User: The target is a PqqD family protein: MKLAVEMAVMELDGEISAVAVGEDSAKFRGMLRLNETAAEIVRMLAEDTTFEQMHKALCEQYDESAPEEIAAMLTDFLKQLDTEGLLAV

The starting binder is a nanobody: DVQLVESGGGLVQPGGSLRLSCAASGFSFSLYTMGWFRQAPGKEREFIGAIGNSGSRAYYAVSEKGRFTISRDNSKNTLYLQMNSLRPEDTAVYYCAAPPPGIVPLSDPGKYKYWGQGTLVTVSS

The predicted pose of the binder on its target:
Amino acid sequence: MKLAVEMAVMELDGEISAVAVGEDSAKFRGMLRLNETAAEIVRMLAEDTTFEQMHKALCEQYDESAPEEIAAMLTDFLKQLDTEGLLAV
Amino acid sequence: DVQLVESGGGLVQPGGSLRLSCAASGFSFSLYTMGWFRQAPGKEREFIGAIGNSGSRAYYAVSEKGRFTISRDNSKNTLYLQMNSLRPEDTAVYYCAAPPPGIVPLSDPGKYKYWGQGTLVTVSS
Repeated sequence: MKLAVEMAVMELDGEISAVAVGEDSAKFRGMLRLNETAAEIVRMLAEDTTFEQMHKALCEQYDESAPEEIAAMLTDFLKQLDTEGLLAV
Repeated sequence: DVQLVESGGGLVQPGGSLRLSCAASGFSFSLYTMGWFRQAPGKEREFIGAIGNSGSRAYYAVSEKGRFTISRDNSKNTLYLQMNSLRPEDTAVYYCAAPPPGIVPLSDPGKYKYWGQGTLVTVSS
């Protein structure tokens, strides 16, 4: 899975946002305001990856969080991206 | 089983300070944006501010004029609101809230999934 739309993750005035760039900017005209963890997930989705690879990376970074809670968070966020048409399998 | 429990409310004189706490359980607190809202009698719920999951980025309503500071301690699963220079207009029930993961909804209470029961702050002589 990867982003269906090429996106740039930017920080401006302490806000983190993702916006469509390049040829795909006509496909998605909104922006996503992200927290830090979501920005990392969006960066991982710039290239083709798997749920397992993202889950492993997040578990290594957030080692005080239960793996099943990280999986639930990742599932919920990927579903939000899919609902917006931003996720390609 | 997500629970958010506010504490630290009470009676305070105008010009005083108060620190509210929000104890979080039932989820990985360090992965979620958190927000503070308040509701005065007869008014709609008003956004105070939000803070990103690391605690390094806080967002405030324009109207709060720098009197309030949001912070969090992820090792204690606790969100804080420091309120200074309190006025009678700050009298309200104060709520902490959490949105679905990843997105920072800011001022829209309809985008927040989990809510505490609130703590009453009364600012009066």

Where do they meet?

Expert: All three binder CDR loops gather around target residues Arg33 to Thr37, with CDR1 also reaching target Glu69, CDR2 Glu11, and CDR3 Met73 and Gln80. Numbering is sequential along each chain, not by antibody convention. All structures and binding effects here are computed, not measured.

User: Binder Thr33 hydrogen-bonds to target Asn35. What happens to affinity with Thr33 to Gln?

Expert: Predicted affinity falls, and no reliable pose emerges. Glutamine may be too long to keep that bond. The starting sequence remains the working design.

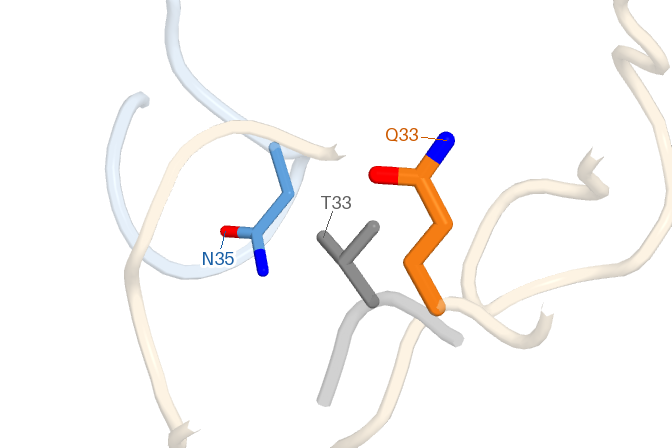
Thr33 to Gln beside target Asn35, with the old side chain gray, the new orange and the target blue. Dashes in these pictures mark polar contacts in a single prediction; only those that persist from model to model count as bonds in the text.

User: Binder Ser30 grazes target Ser65, while Ala58 has no steady partner. Is the Ser30 to Arg, Ala58 to Thr variant stronger?

Expert: Yes, it is predicted to be stronger and becomes the working design. Arg30 forms a salt bridge with target Glu64, while Thr58 makes no lasting contact. The charge pair is the likelier cause, though neither mutation is isolated.

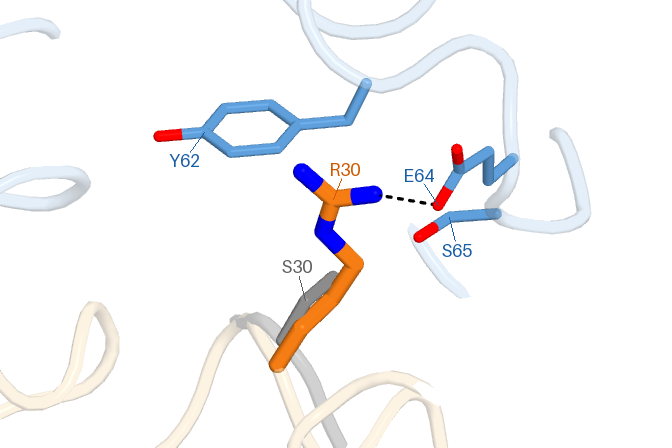
Ser30 to Arg near target Tyr62, Glu64 and Ser65.

User: Binder Ser56 hydrogen-bonds to target Glu36, and Pro100 rests against target Gln80. Evaluate Ser56 to Tyr with Pro100 to Gln: better, worse or equivalent?

Expert: Worse, by prediction. Gln100 keeps the packing, but Tyr56 only brushes Glu36, so the lost hydrogen bond may be responsible.

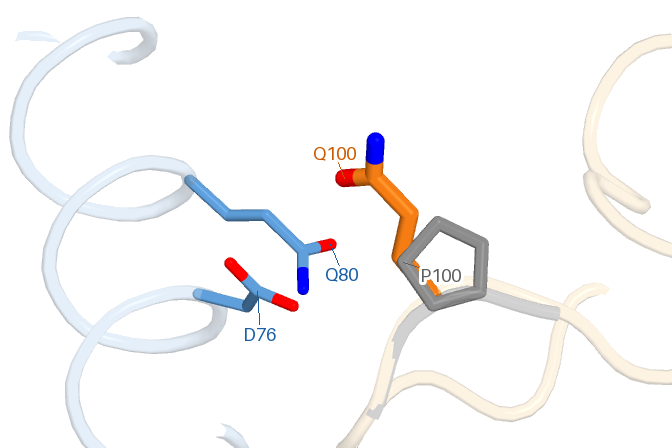
Pro100 to Gln near target Asp76 and Gln80.

User: Binder Gly102 bonds backbone to backbone with target Asn35. Should I expect Gly102 to Glu to boost binding?

Expert: No, expect a steep decline, with no dependable pose. Such a close backbone approach probably leaves little room for a side chain.

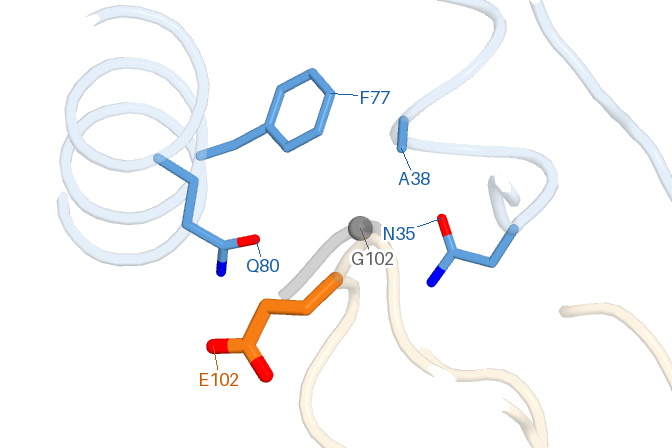
Gly102 to Glu among target Asn35, Ala38, Phe77 and Gln80.

User: Binder Arg57 forms salt bridges with target Glu11 and Glu36 and contacts Gly14 and Ile16. Binder Pro101 touches target Met73, Asp76 and Gln80. What do Arg57 to Ser and Pro101 to Leu do to affinity?

Expert: Predicted affinity falls sharply. Without a trustworthy pose, contacts cannot show which mutation is responsible.

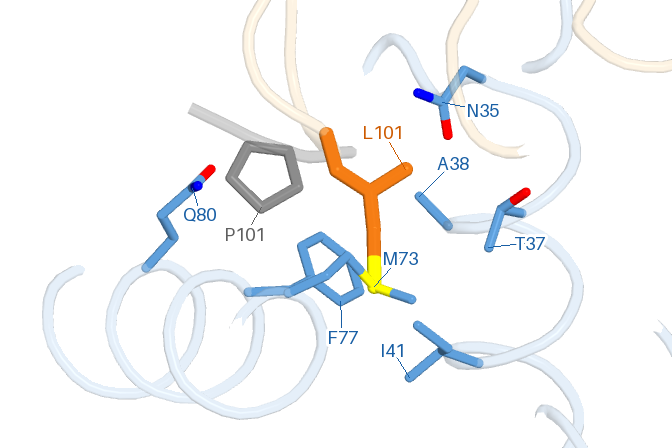
Pro101 to Leu near target Thr37, Met73 and Gln80.

User: Is Arg57 to Ser alone, giving up those same salt bridges, a stronger binder?

Expert: Yes, it is modelled as stronger and becomes the working design. Ser57 lies against target Ile16 and hydrogen-bonds to Glu36 through both backbone and side chain. Binder Asn53 also gains bonds, so a small residue may let CDR2 settle better. This points to Leu101 as the previous design's problem.

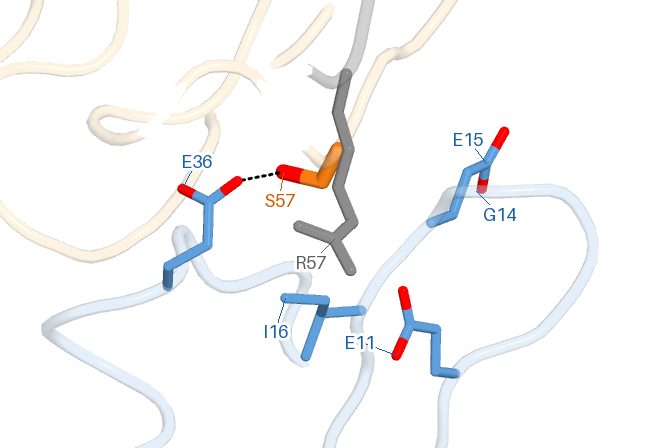
Arg57 to Ser near target Glu11, Ile16 and Glu36.

User: Binder Ser56 holds target Glu36 by backbone and side chain, while Pro105 has no stable contact. How do you rate Ser56 to Arg with Pro105 to Thr?

Expert: A far worse binder, as computed. Neither new residue engages the target, and binder Thr33 and Asn53 lose their bonds to target Asn35. Glu36 seems to need a short hydrogen-bond donor here more than an opposite charge.

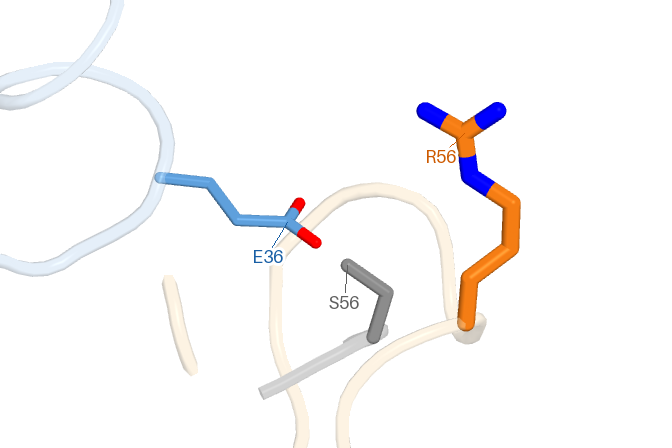
Ser56 to Arg beside target Glu36.

User: Neither binder Pro99 nor Pro105 steadily touches the target. Should Pro99 to Leu with Pro105 to Thr boost binding?

Expert: Yes, a boost is predicted, and both join the working design. Leu99 only skims target Asn35 and Thr105 stays free, but CDR1 gains bonds to target Gln61, Ser65 and Glu69 as binder Asn53 loses some contacts. Removing prolines may let the binder reseat. Thr105's presence here also suggests that Arg56 causes the preceding decline.

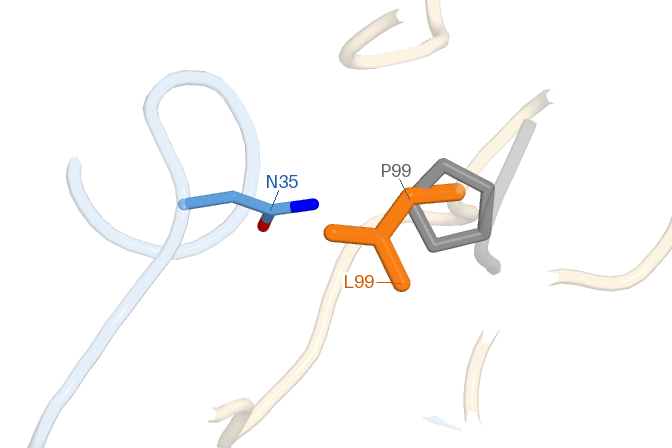
Pro99 to Leu beside target Asn35, with the old binder overlaid on the new pose.

User: Binder Ile103 lies against target Leu32 and Gln80, its backbone bonding to the latter. What happens to affinity with Ile103 to Arg?

Expert: Computed affinity drops steeply, although Arg103 keeps those contacts and adds a salt bridge to target Glu84. The contacts do not explain this, but partly burying a charge beside Leu32 may be costly.

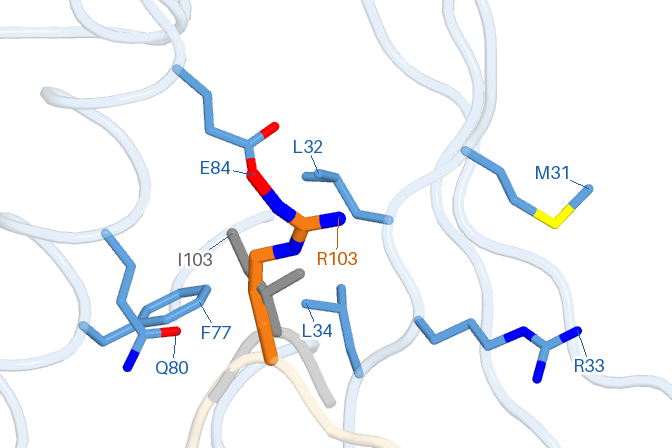
Ile103 to Arg near target Leu32, Gln80 and Glu84.

User: Binder Ser28 hydrogen-bonds to target Ser65 and Glu69, and Tyr59 leans on target Gly14 and Glu15. Is the Ser28 to Ala, Tyr59 to Arg variant stronger?

Expert: No, it is predicted to bind about as well, so neither is kept. Ala28 retains the backbone bond to Glu69 but loses the hydroxyl bonds, while Arg59 forms salt bridges with target Asp13 and Glu15. Loss and gain may cancel.

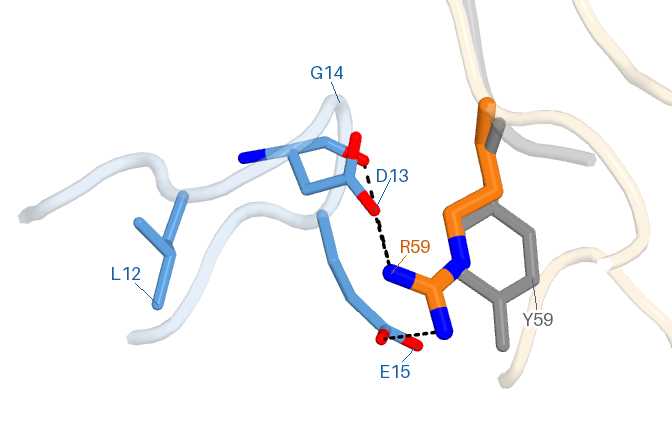
Tyr59 to Arg near target Asp13, Gly14 and Glu15.

User: Binder Tyr32 grazes target Glu69, and Gly102 bonds through its backbone to target Asn35. Evaluate Tyr32 to Lys with Gly102 to Gln.

Expert: Much worse, by prediction. Lys32 gains a salt bridge to Glu69 and Gln102 keeps the backbone bonds, so the contacts offer little explanation. Strain from replacing glycine would fit the Glu102 result, though Lys32 may contribute.

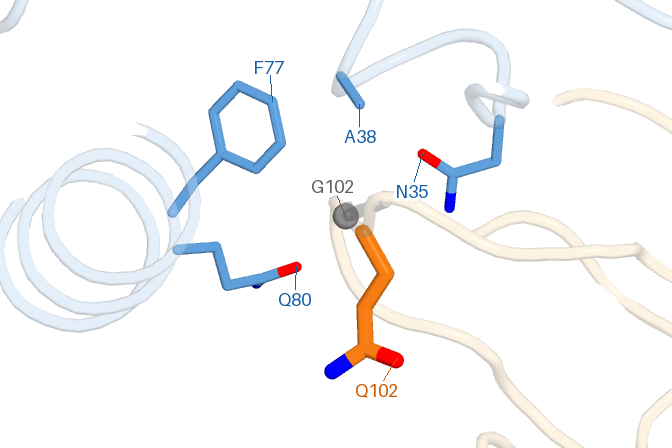
Gly102 to Gln among target Asn35, Ala38, Phe77 and Gln80.

User: With binder Gly102 on target Asn35, and Ile103 on target Leu32 and Gln80, should I expect a boost from Gly102 to Leu plus Ile103 to Arg?

Expert: No, expect a large decline and no convincing pose. Arg103 is already unfavorable alone, and Leu102 probably adds crowding.

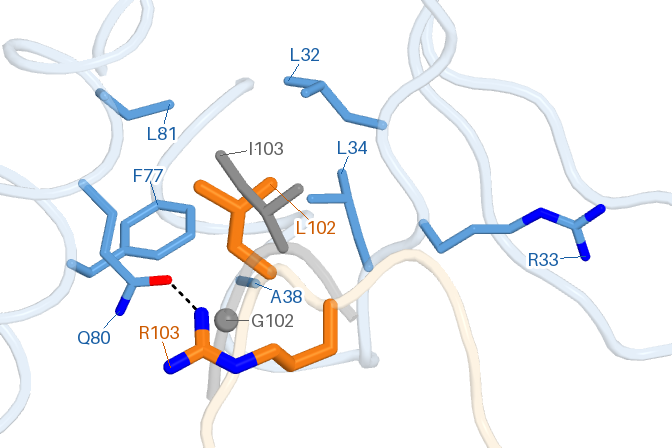
Gly102 to Leu and Ile103 to Arg near target Leu32, Phe77 and Gln80.

User: Binder Asn53 hydrogen-bonds to target Glu36, Thr37 and Tyr62. Binder Pro101 now sits against target Thr37, Ala38 and Met73. How does affinity respond to Asn53 to Tyr with Pro101 to Thr?

Expert: Predicted affinity holds steady, and the working design stands. Tyr53 trades bonds to target Thr37 and Tyr62 for Glu40 and Gln61, while Thr101 bonds to target Thr37 and Gln80. Both may be tolerated, or one may offset the other.

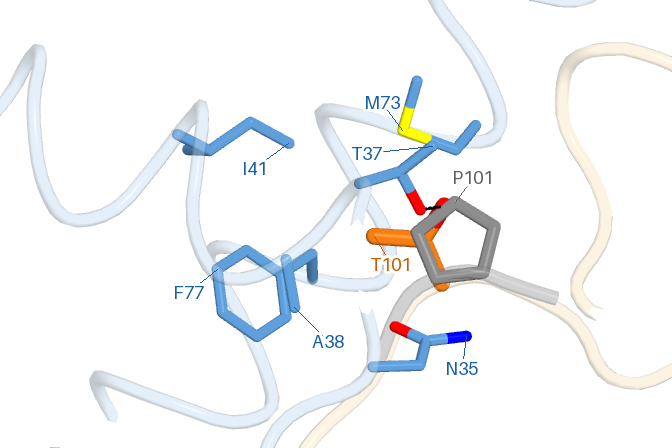
Pro101 to Thr near target Thr37, Ala38, Met73 and Phe77.

User: Binder Thr105 and Lys111 lack steady target contacts. Is the Thr105 to Ile, Lys111 to Gln variant stronger?

Expert: No, modelled binding is about the same, and neither is carried forward. The new side chains also stay off the target, which probably explains it.

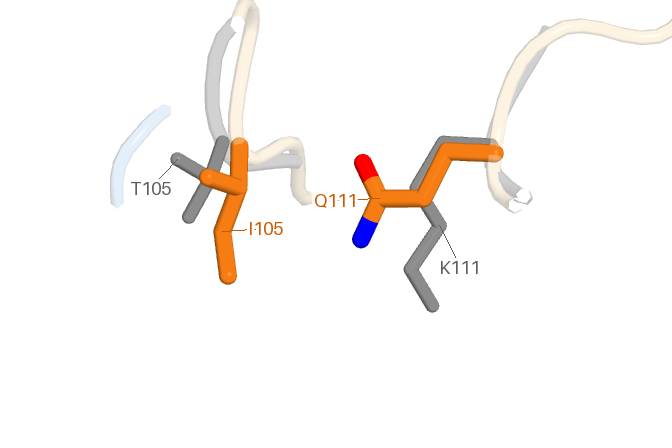
Thr105 to Ile and Lys111 to Gln, with no target residue close enough to draw.

User: Binder Pro101 meets target Thr37, Ala38 and Met73, and Ile103 meets target Leu32 and Gln80. Is Pro101 to Leu with Ile103 to Tyr better, worse or equivalent?

Expert: Far worse, as computed. Leu101 reaches target Ile41 and Phe77, and Tyr103 bonds to target Glu84, but binder Leu31, Thr33 and Asn53 lose bonds to target Asn35 or Thr37. The added bulk may pry the other loops away.

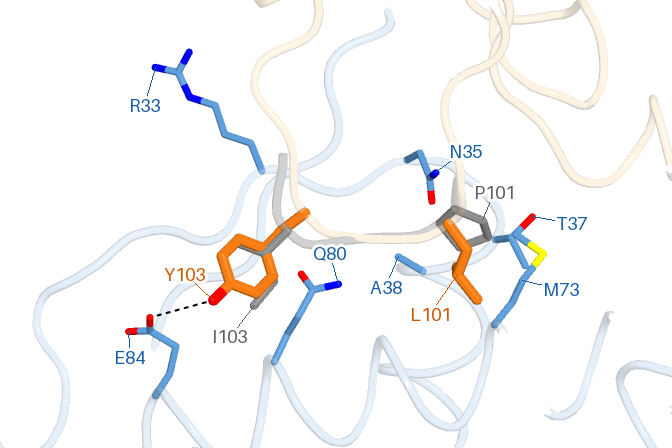
Pro101 to Leu and Ile103 to Tyr near target Thr37, Met73, Gln80 and Glu84.

User: Should binder Pro101 to Phe alone, in that same spot by target Thr37, Ala38 and Met73, boost binding?

Expert: No, expect a decline. The ring reaches target Ile41, Leu74 and Phe77, but binder Gly102 loses its backbone pairing with target Asn35, and bonds to Thr37 disappear. Extra hydrophobic contact apparently cannot repay those losses.

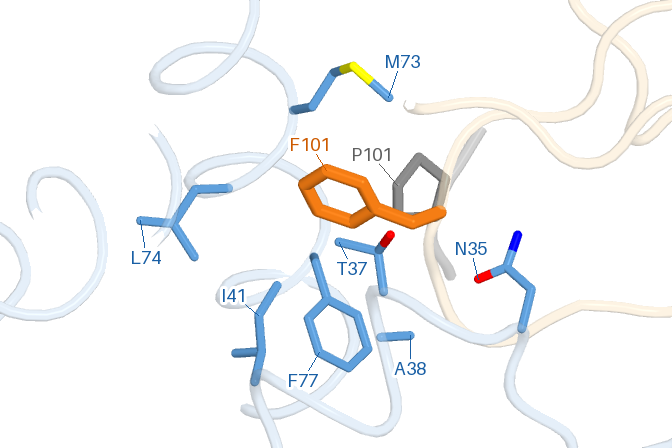
Pro101 to Phe near target Ile41, Met73, Leu74 and Phe77.

User: Binder Thr58 brushes target Asp13 and Gly14, and Pro101 still rests on target Thr37, Ala38 and Met73. What happens to affinity with Thr58 to Ile and Pro101 to Ser?

Expert: Predicted affinity rises, making this the working design. Ile58 remains peripheral, while Ser101 hydrogen-bonds to Thr37 and the Ala38 backbone and still touches Met73. A small hydroxyl side chain plausibly suits this spot, though Ile58 may share the credit.

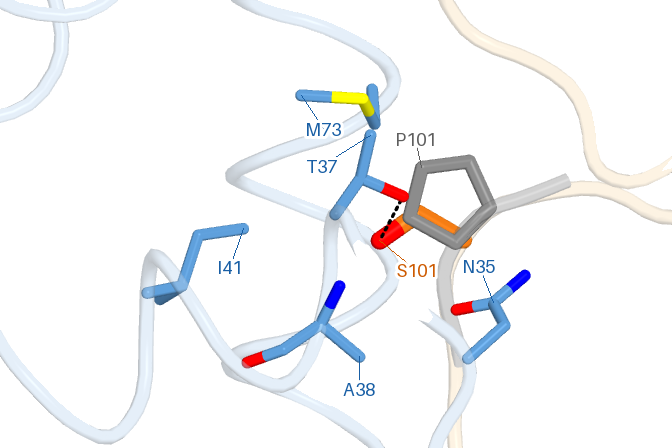
Pro101 to Ser near target Thr37, Ala38 and Met73.

User: Binder Ser101 makes those bonds, and Leu99 skims target Asn35. Is the Leu99 to Pro, Ser101 to Pro variant stronger?

Expert: No, it is predicted to be much weaker. Pro101 keeps only the Met73 contact, Pro99 has no steady partner, and binder Thr33 loses its bond to Asn35. Proline cannot donate hydrogen bonds and may also stiffen CDR3 unfavorably.

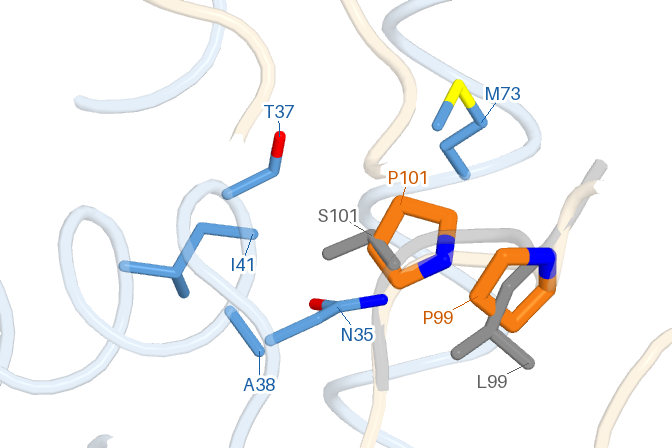
Leu99 to Pro and Ser101 to Pro near target Asn35, Thr37, Ala38 and Met73.

User: Which design is best overall?

Expert: The one combining Ser30 to Arg, Arg57 to Ser, Ala58 to Ile, Pro99 to Leu, Pro101 to Ser and Pro105 to Thr. It is predicted to bind far better than the start, with a confidently modelled interface.

Its sequence is: DVQLVESGGGLVQPGGSLRLSCAASGFSFRLYTMGWFRQAPGKEREFIGAIGNSGSSIYYAVSEKGRFTISRDNSKNTLYLQMNSLRPEDTAVYYCAALPSGIVTLSDPGKYKYWGQGTLVTVSS

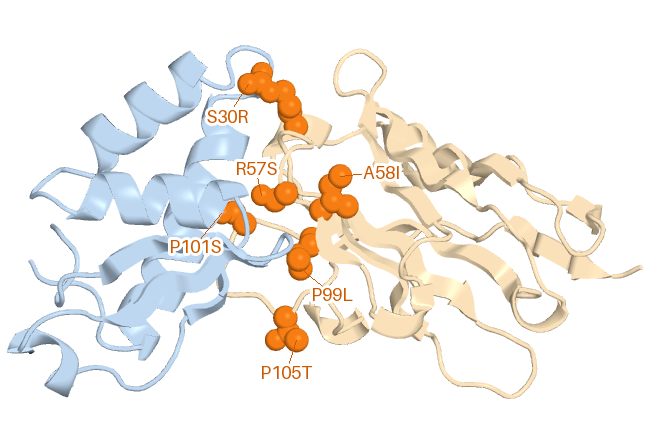
The final complex, with the target pale blue, the binder pale orange and mutated side chains as orange spheres.

User: What does this target want from a binder?

Expert: The predictions favor compact hydrogen bonding around target Asn35 to Ala38. Binder serines 54, 56 and 57 surround target Glu36, Thr33 and Gly102 hold target Asn35, and Ser101 bonds to target Thr37 and Ala38. Beside them, binder Val104 pairs its backbone with target Arg33.

On the flanks, they favor hydrophobic binder residues, with Leu31 against target Tyr62 and Met73, and Ile103 against target Leu32. A positive charge at binder position 30 appears to suit target Glu64.

They argue against replacing binder Gly102, lengthening Thr33 to Gln, adding bulk at 56 or 101, placing arginine at 103, or restoring prolines at 99 and 101 together, though some of this evidence comes from paired mutations. The site is acidic, yet extra salt bridges do not reliably improve predicted binding, and a close fit seems to matter more.